How does an antibody grip a surface that mixes acidic side chains, small nonpolar ones and exposed backbone? Polar groups must give up water to meet a partner, while nonpolar ones need a close match in shape. This site on a bacterial precorrin methylase poses both problems across its helices, loops and neighbouring strand.

The target sequence is: MIVEFGMGTSLRRGDYTEAAARAVRAALWRNSINLAEYMGVEKGDMRIEVRIACAKPEAVDVAELAGIFPYGQITFAVEKGGLDVERPEGVGKPMVMAQAALIVSLEVLQ

The starting antibody Fv is: VH: EVQLVESGGGLVQPGGSLRLSCAASGFTLSKSPMNWVRQAPGKGLEWVSWISKDGNNKYYADSVKGRFTISRDNAKNSLSLQMNSLRDEDTAVYYCARIKTGNDKEKKDVWGQGTTVTVSS VL: DIQMTQSPSSVSASVGDRVTITCRASQGISAYLAWYQQKPGKAPKFLIYAASRLESGVPSRFSGSGSGTDFTLTISSLQPEDFATYYCLQYQNIAFTFGGGTKVEIK

Backbone model:
Amino acid sequence: MIVEFGMGTSLRRGDYTEAAARAVRAALWRNSINLAEYMGVEKGDMRIEVRIACAKPEAVDVAELAGIFPYGQITFAVEKGGLDVERPEGVGKPMVMAQAALIVSLEVLQ
Amino acid sequence: EVQLVESGGGLVQPGGSLRLSCAASGFTLSKSPMNWVRQAPGKGLEWVSWISKDGNNKYYADSVKGRFTISRDNAKNSLSLQMNSLRDEDTAVYYCARIKTGNDKEKKDVWGQGTTVTVSS
Amino acid sequence: DIQMTQSPSSVSASVGDRVTITCRASQGISAYLAWYQQKPGKAPKFLIYAASRLESGVPSRFSGSGSGTDFTLTISSLQPEDFATYYCLQYQNIAFTFGGGTKVEIK
């Protein structure tokens, strides 16, 4: 089991899906995409639990995030967290931050 | 107007194969993940499969893994479901669907009318 | 997979009645829950997304509530066209999962 963390923002658009996607990509970039090759297993047998924290969990389009992963069995859990920052003028969308944890494991028996 | 139309259903023997098609009109299929959902006679809705916008990521219900293959042809604006090793319990109406998964009011949930697959000796 | 337990499985009601349908998720799904209406021989019709937001063109007598694991669809005053089967859907995780359905029928 390997755990990787990432953080992502959406500073102009205040887009929670964009921030979450950036957090996920940051975690993936930190961990080698050839992990399956290193572990000597089929890429499709990897189980990846994606945990996301942001201020508005319901605003995250999790199906869009599934498209980031080229292989593996992907599950999502989105929870309250993040650290949104109001704009200086107090007008418009906040500057949005999301956190991601990728918990990578292998299927037992396949 | 946004529309999905399924085709390719029919009667097939157990162990047989069938290919379902779904044609999209009024929207660009390549901008949406797509789903197949089925409903056995007198039963509830069962999600079957999902495919990413670019077609590179695919997910299946445990009941159909290894037997069904979802695919898309974005140039032809179409979605397909190849069904192999069919069983009696695969008898259902099959819907293709764009299931709304975001909060954007402009993105609509869209379902086809369904196509019937009957697996019977 | 996230299991969705929907209750009741059926309800007999009269026009004008208040009908309440519940859905319970086996784990937290935040507000990633949708409600569908289905009439015999027809495709499911989308009613509610994000647990509580009405889709365009859905009558205001329909409402949804809940977050986390417990969700409710309410029809405040049942109309003749509302006799149908209702399904919840969780869409936080792929595989998406539907509830078992609630048939609303004439008393």
């Amino acid at each position: 089991m390997i755990v990787e963390f990432g953080m992502g923002t959406s500073l102009r658009r205040g887009d929670y899906t964009e921030a979450a996607a950036r957090a996920v990509r940051a975690a993936l970039w930190r961990n080698s995409i050839n992990l399956a090759e290193y572990m000597g297993v089929e890429k499709g047998d990897m189980r990846i639990e994606v945990r996301i924290a942001c201020a508005k969990p319901e605003a995250v389009d999790v199906a869009e995030l599934a498209g980031i992963f080229p292989y593996g069995q992907i599950t999502f859990a989105v929870e309250k967290g993040g650290l949104d920052v109001e704009r200086p003028e107090g007008v418009g969308k906040p500057m949005v931050m999301a956190q991601a944890a990728l918990i990578v494991s292998l299927e037992v028996l396949q | 107007e946004v529309q999905l139309v399924e085709s390719g259903g029919g009667l097939v023997q157990p162990g047989g194969s069938l290919r379902l098609s779904c044609a999209a009109s009024g929207f660009t299929l390549s901008k949406s993940p797509m789903n197949w959902v089925r409903q056995a006679p007198g039963k509830g809705l069962e999600w079957v499969s999902w495919i990413s916008k670019d077609g590179n990521n695919k997910y299946y219900a445990d009941s159909v893994k290894g037997r069904f293959t979802i695919s898309r042809d974005n140039a032809k604006n179409s979605l397909s479901l190849q069904m192999n090793s069919l069983r009696d319990e695969d008898t259902a109406v099959y819907y293709c669907a764009r299931i709304k998964t975001g909060n954007d009011k402009e993105k609509k949930d869209v379902w086809g009318q369904g196509t019937t697959v009957t697996v019977s000796s | 997979d996230i299991q969705m337990t929907q209750s009741p499985s059926s309800v007999s009601a009269s026009v004008g009645d208040r009908v309440t349908i519940t859905c319970r998720a086996s784990q937290g799904i935040s507000a990633y829950l949708a409600w569908y209406q289905q009439k015999p021989g027809k495709a499911p019709k989308f009613l509610i997304y994000a647990a509580s937001r009405l889709e365009s063109g859905v009558p205001s007598r329909f409402s949804g509530s809940g977050s986390g694991t417990d969700f409710t669809l309410t029809i405040s005053s049942l109309q003749p066209e509302d006799f149908a089967t209702y399904y919840c859907l969780q869409y936080q995780n792929i595989a998406f999962t539907f509830g078992g359905g609630t048939k609303v029928e004439i008393k």

Structures and outcomes here are computed rather than measured, with each replacement judged by how a model rates the predicted interface. Binder residues carry H: for the heavy chain or L: for the light, target residues have no prefix, and numbering runs sequentially along each chain. Each mutant is compared with the baseline, the best design so far.

What does H:p.Asn57Trp do in CDR-H2? It is expected to reduce affinity sharply. H:Asn57 hydrogen-bonds to the backbone of Ala66, Gly67 and Phe69 and rests against Pro70. With tryptophan, the model cannot place the antibody reliably, perhaps because the large ring has no room so near the target's main chain.

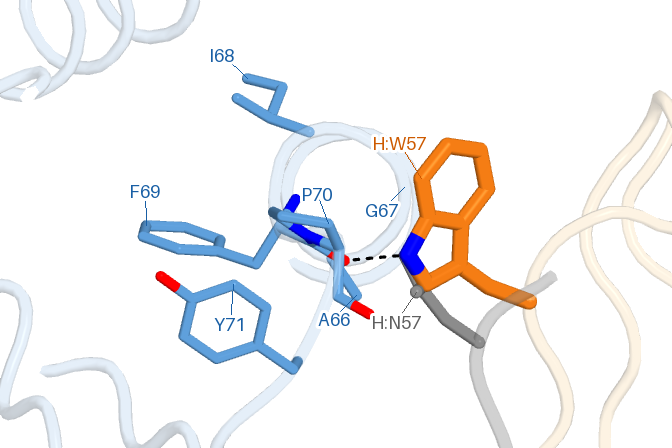
H:p.Asn57Trp beside target Ala66 to Tyr71, with the old side chain gray, the new one orange and target residues blue. In every panel, a dashed line is a polar contact in that particular model; a bond that most other predictions lack is treated as absent in the text.

How does tyrosine fare there, in H:p.Asn57Tyr? This mutant is less likely to bind, by the model, though the setback is smaller than with tryptophan. Again no dependable pose emerges. An aromatic ring seems a poor exchange for asparagine's compact backbone contacts.

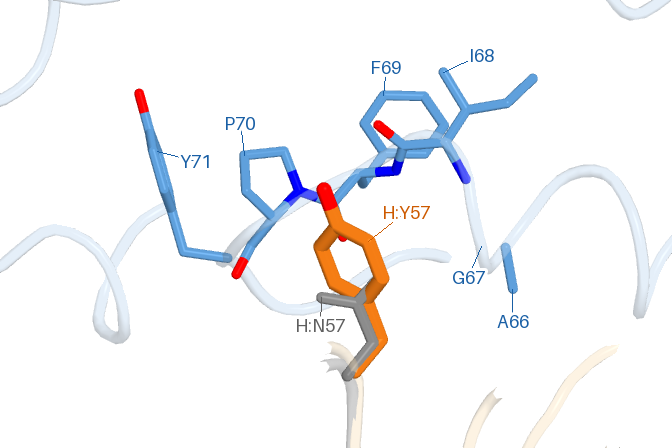
H:p.Asn57Tyr overlaid on the baseline pose, near target Ala66 to Tyr71.

What follows from L:p.Ile94Asp in CDR-L3? Binding becomes far less likely, by the model. L:Ile94 only grazes Ala63, Ala66 and Ile74, yet the aspartate mutant has no clear binding mode. Such light contacts hardly explain the loss, but a charge may be costly beside these nonpolar residues.

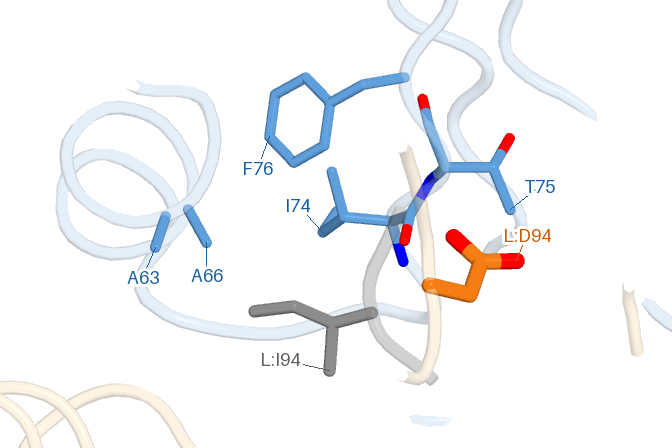
L:p.Ile94Asp overlaid on the baseline pose, near target Ala63, Ala66 and Ile74.

What is the effect of H:p.Asn57Val? It is expected to enhance affinity, and this mutant becomes the baseline. Valine gives up asparagine's hydrogen bonds and sits against Gly67. Elsewhere, L:Tyr32 trades packing at Pro57 for Val62, and H:Tyr59 draws away from Ile74. Glycine has no side chain, so a short, branched group can plausibly lie close to it without the cost of stripping water from an amide.

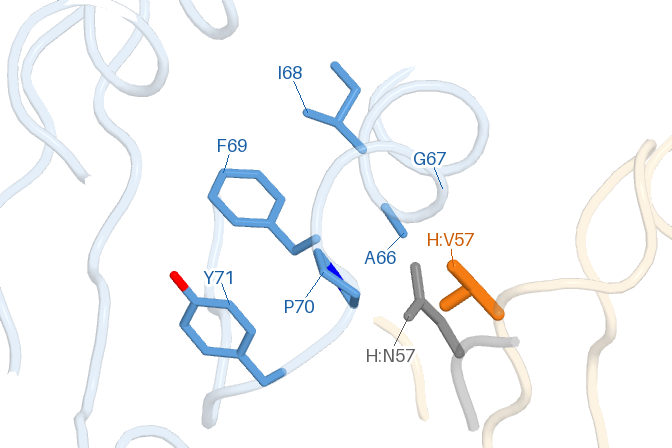
H:p.Asn57Val with target Ala66, Gly67, Phe69 and Pro70.

How does CDR-L1 respond to L:p.Tyr32Val? By the model, the mutant is much less likely to bind. L:Tyr32 hydrogen-bonds to the backbone of Pro57 and Val60 while lying against Val60, Val62 and Val78. Valine has neither the hydroxyl nor the reach, which may be why the antibody's placement becomes uncertain.

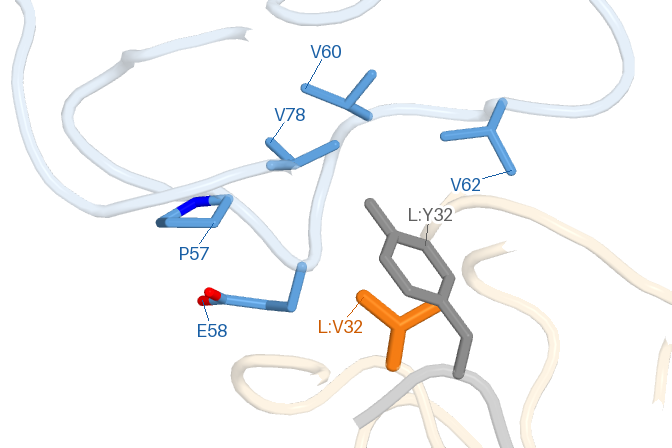
L:p.Tyr32Val among target Pro57, Val60, Val62 and Val78.

What happens with L:p.Gln92Asp in CDR-L3? A large reduction in affinity is expected. L:Gln92 leans on Phe76 and hydrogen-bonds to its backbone, whereas the mutant yields no trustworthy complex. Aspartate is shorter and its charged side chain cannot donate a hydrogen bond, so it probably suits this largely nonpolar patch badly.

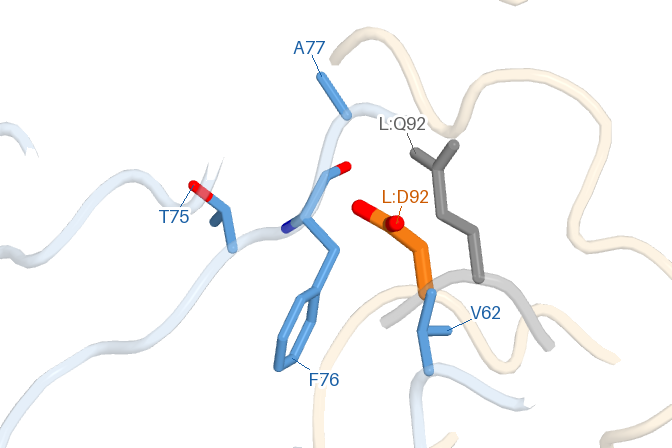
L:p.Gln92Asp near target Val62, Thr75, Phe76 and Ala77.

Does L:p.Phe96Met, in the same loop, change the prediction? It makes binding less likely, by the model. The L:Phe96 ring covers Ala63, but methionine keeps no lasting contact. H:Gly102 also loses its backbone hydrogen bond to Asp61. New packing of H:Tyr59 on Ile74 and L:Ile94 on Ala66 does not compensate, suggesting that a rigid ring serves better here than a flexible chain.

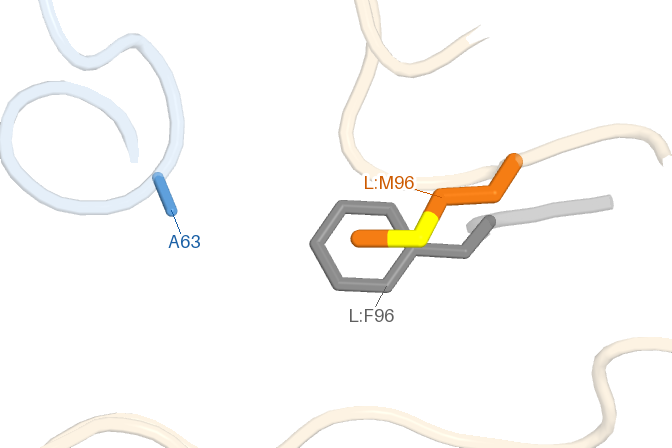
L:p.Phe96Met beside target Ala63.

Where does H:p.Asn103Leu in CDR-H3 lead? The mutant is more likely to bind, by the model, and the replacement is carried forward. Asparagine merely brushes Glu58 and Ala59, while leucine packs against both. It probably buries the alanine methyl and the hydrocarbon stem of the glutamate, since even a charged residue offers some nonpolar surface.

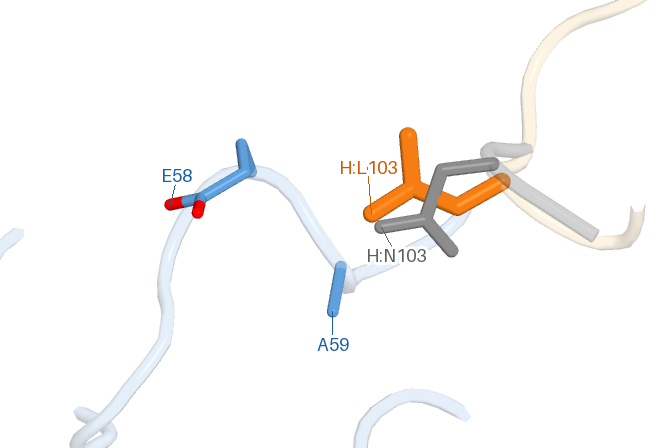
H:p.Asn103Leu beside target Glu58 and Ala59.

What does L:p.Tyr32Val do on this baseline? It is expected to reduce affinity, though less severely than before. Valine only skims Pro57 and Glu58, losing tyrosine's backbone hydrogen bonds and its packing on Val62 and Val78. The bonds from H:Gly102 to Asp61 and L:Gln92 to Phe76 also disappear. A new H:Lys107 salt bridge to Glu64 and added packing by H:Trp50 and L:Ala50 do not make up the difference.

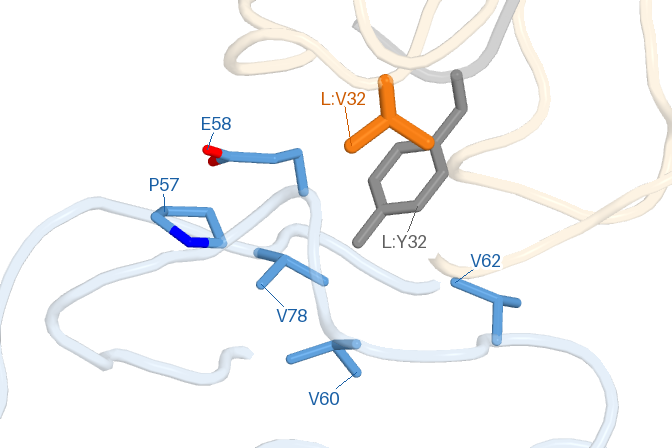
L:p.Tyr32Val with target Pro57, Glu58, Val60, Val62 and Val78.

How does H:p.Val57Thr compare? Expected affinity is about unchanged, so valine stays. In this baseline H:Val57 touches Gly67, Phe69 and Pro70. Threonine keeps the Gly67 contact and hydrogen-bonds to the Phe69 backbone. Their shared branched shape seems to matter more than their polarity.

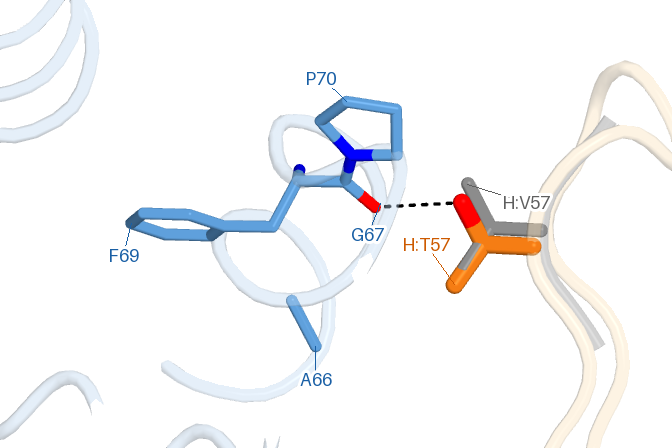
H:p.Val57Thr near target Gly67, Phe69 and Pro70.

And the return to asparagine, H:p.Val57Asn? The model makes this mutant less likely to bind. Asparagine touches Gly67 and hydrogen-bonds to its backbone, but lacks valine's packing on Phe69 and Pro70. A hydrogen bond may bring little net gain when it only replaces one to water.

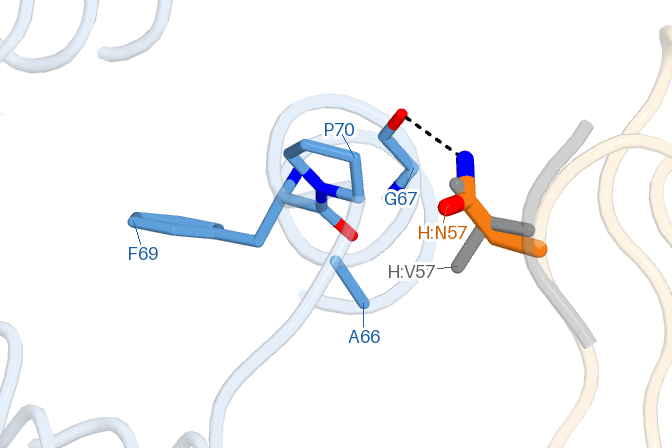
H:p.Val57Asn near target Gly67, Phe69 and Pro70.

What comes of L:p.Gln92Trp? It is expected to reduce affinity greatly. Tryptophan retains glutamine's packing and backbone hydrogen bond at Phe76 and also reaches Val62, Ala77 and Val78, so its own contacts do not explain the result. However, L:Tyr32 loses Val78, L:Asn93 loses Thr75, and H:Trp50 shifts from Ala66 to Gly67. The bulky ring may win its place by displacing other parts of the interface.

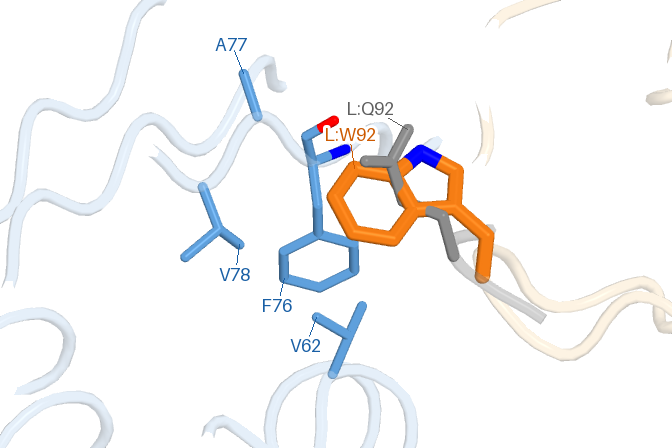
L:p.Gln92Trp among target Val62, Phe76, Ala77 and Val78.

How does CDR-H3 take H:p.Thr101Tyr? The mutant is far less likely to bind, by the model. H:Thr101 hydrogen-bonds to Asp61 and nestles against Ala63, while tyrosine leaves the pose unresolved. Both carry a hydroxyl, but tyrosine holds it much farther out, on a ring that is probably too large for the space.

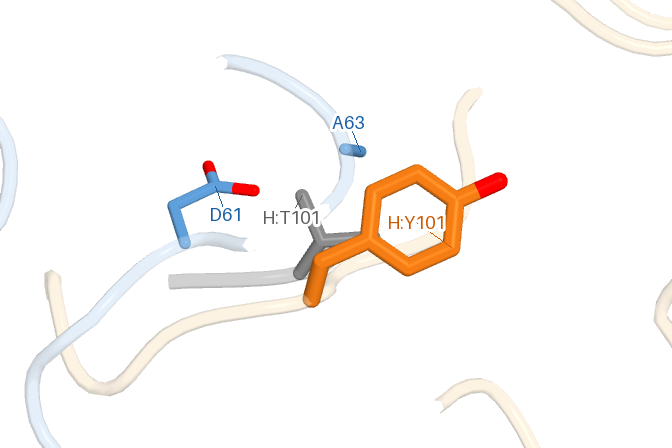
H:p.Thr101Tyr beside target Asp61 and Ala63.

What about H:p.Leu103Val? Binding is about as likely as before, by the model, and leucine is retained. Valine keeps the packing on Ala59 but not on Glu58, which suggests that covering the alanine supplies much of the benefit at this position.

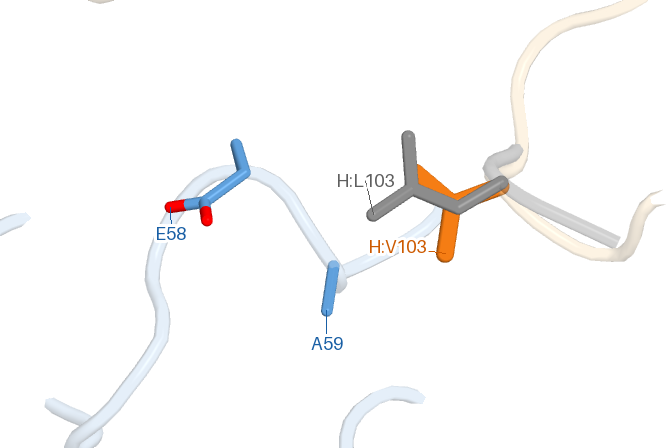
H:p.Leu103Val beside target Glu58 and Ala59.

How does H:p.Tyr59Arg play out in CDR-H2? No real change in affinity is expected, and the baseline stands. Tyrosine makes only glancing contact with Ala66, Phe69 and Ile74, whereas arginine hydrogen-bonds to the backbone of Phe69 and Gly72. The cost of dehydrating and ordering a long charged side chain may cancel that gain.

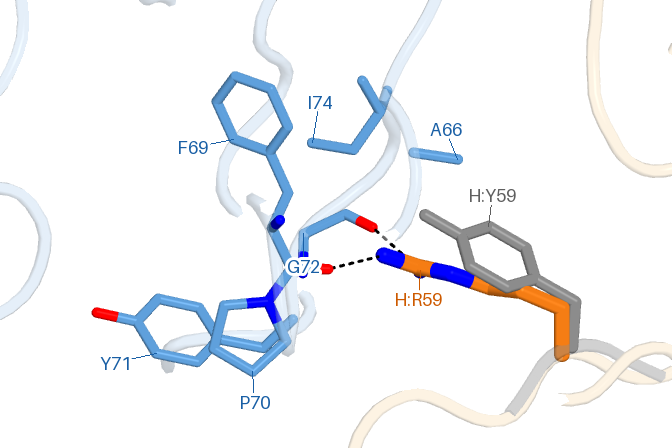
H:p.Tyr59Arg near target Ala66, Phe69, Gly72 and Ile74.

What results from L:p.Gln92Leu? This replacement is expected to enhance affinity and joins the baseline. Leucine gives up the hydrogen bond to the Phe76 backbone and packs on both Val62 and Phe76. L:Asn93 also gains packing on Phe76, although H:Val57 loses Phe69. Taken with aspartate and tryptophan, this points to a patch that prefers a nonpolar side chain of moderate size.

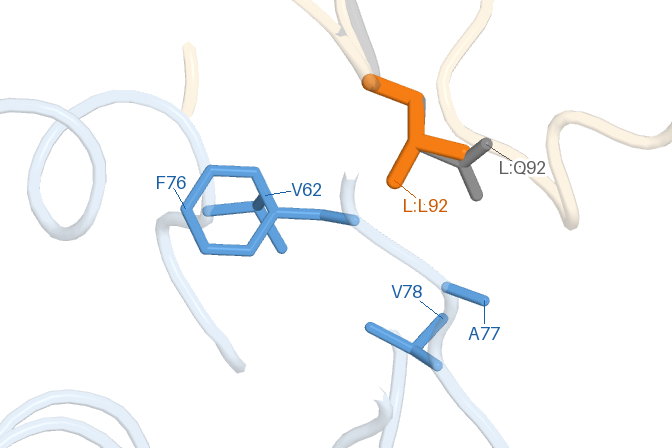
L:p.Gln92Leu among target Val62, Phe76, Ala77 and Val78.

What does H:p.Trp50Ala do in CDR-H2? By the model, binding becomes less likely. H:Trp50 rests on Ala66, and alanine makes no persistent contact. L:Phe96 also slips off Ala63, while H:Tyr59 gains a hydrogen bond to the Ala66 backbone. The tryptophan may both cover the helix and support the light-chain ring.

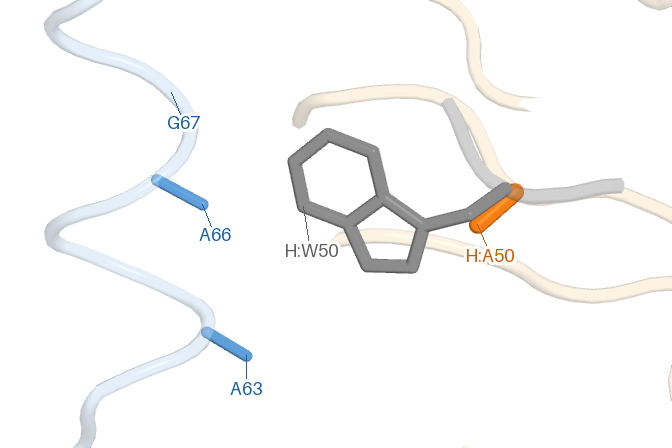
H:p.Trp50Ala near target Ala63, Ala66 and Gly67.

How does H:p.Gly102His fare in CDR-H3? It leaves expected affinity about the same, so glycine remains. Glycine scarcely meets Asp61, whereas histidine packs against it. There appears to be room for a side chain, but the added contact brings no clear advantage.

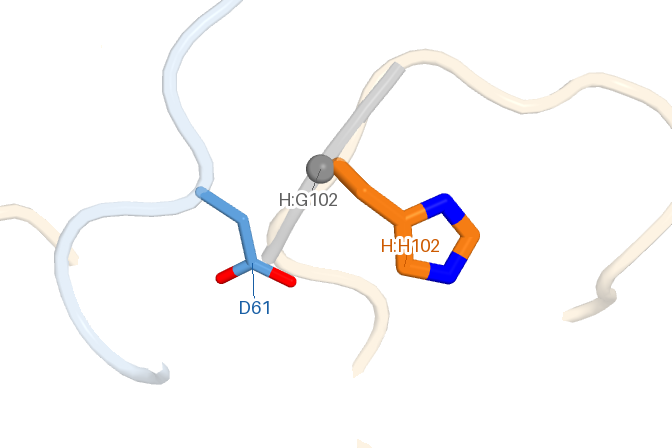
H:p.Gly102His beside target Asp61.

The best design overall carries H:p.Asn57Val/H:p.Asn103Leu/L:p.Gln92Leu. Its interface is predicted with confidence, and it is far more likely to bind than the start, by the model.

Its sequence is: VH: EVQLVESGGGLVQPGGSLRLSCAASGFTLSKSPMNWVRQAPGKGLEWVSWISKDGNVKYYADSVKGRFTISRDNAKNSLSLQMNSLRDEDTAVYYCARIKTGLDKEKKDVWGQGTTVTVSS VL: DIQMTQSPSSVSASVGDRVTITCRASQGISAYLAWYQQKPGKAPKFLIYAASRLESGVPSRFSGSGSGTDFTLTISSLQPEDFATYYCLQYLNIAFTFGGGTKVEIK

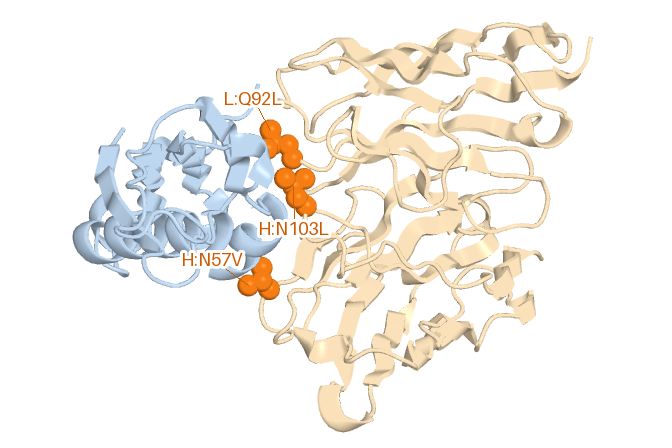
The whole final complex, with the target pale blue, the binder pale orange and the side chains that differ from the start as orange spheres.

For this target, the predictions favor closely fitted packing around a few well-placed polar groups. They prefer a small branched residue, valine or threonine, at H:57 against Gly67, leucine or valine at H:103 over Ala59, and leucine at L:92 against Val62 and Phe76. Aromatic side chains are favored at L:Tyr32, which joins backbone hydrogen bonding to packing on target valines, and at H:Trp50 and L:Phe96, which cover Ala66 and Ala63. Compact H:Thr101 supplies a hydrogen bond to Asp61. The modelled interface also includes a salt bridge from H:Lys53 to Glu64, packing of H:Pro33 on Glu64, and a hydrogen bond from L:Asn93 to the Phe76 backbone, though no mutant tests these positions.

The predictions argue against large rings at H:57, H:101 and L:92, against aspartate at L:92 or L:94, and against removing the rings at L:32, L:96 and H:50. On this surface they favor a side chain that fits its space over one that simply adds contacts or hydrogen bonds.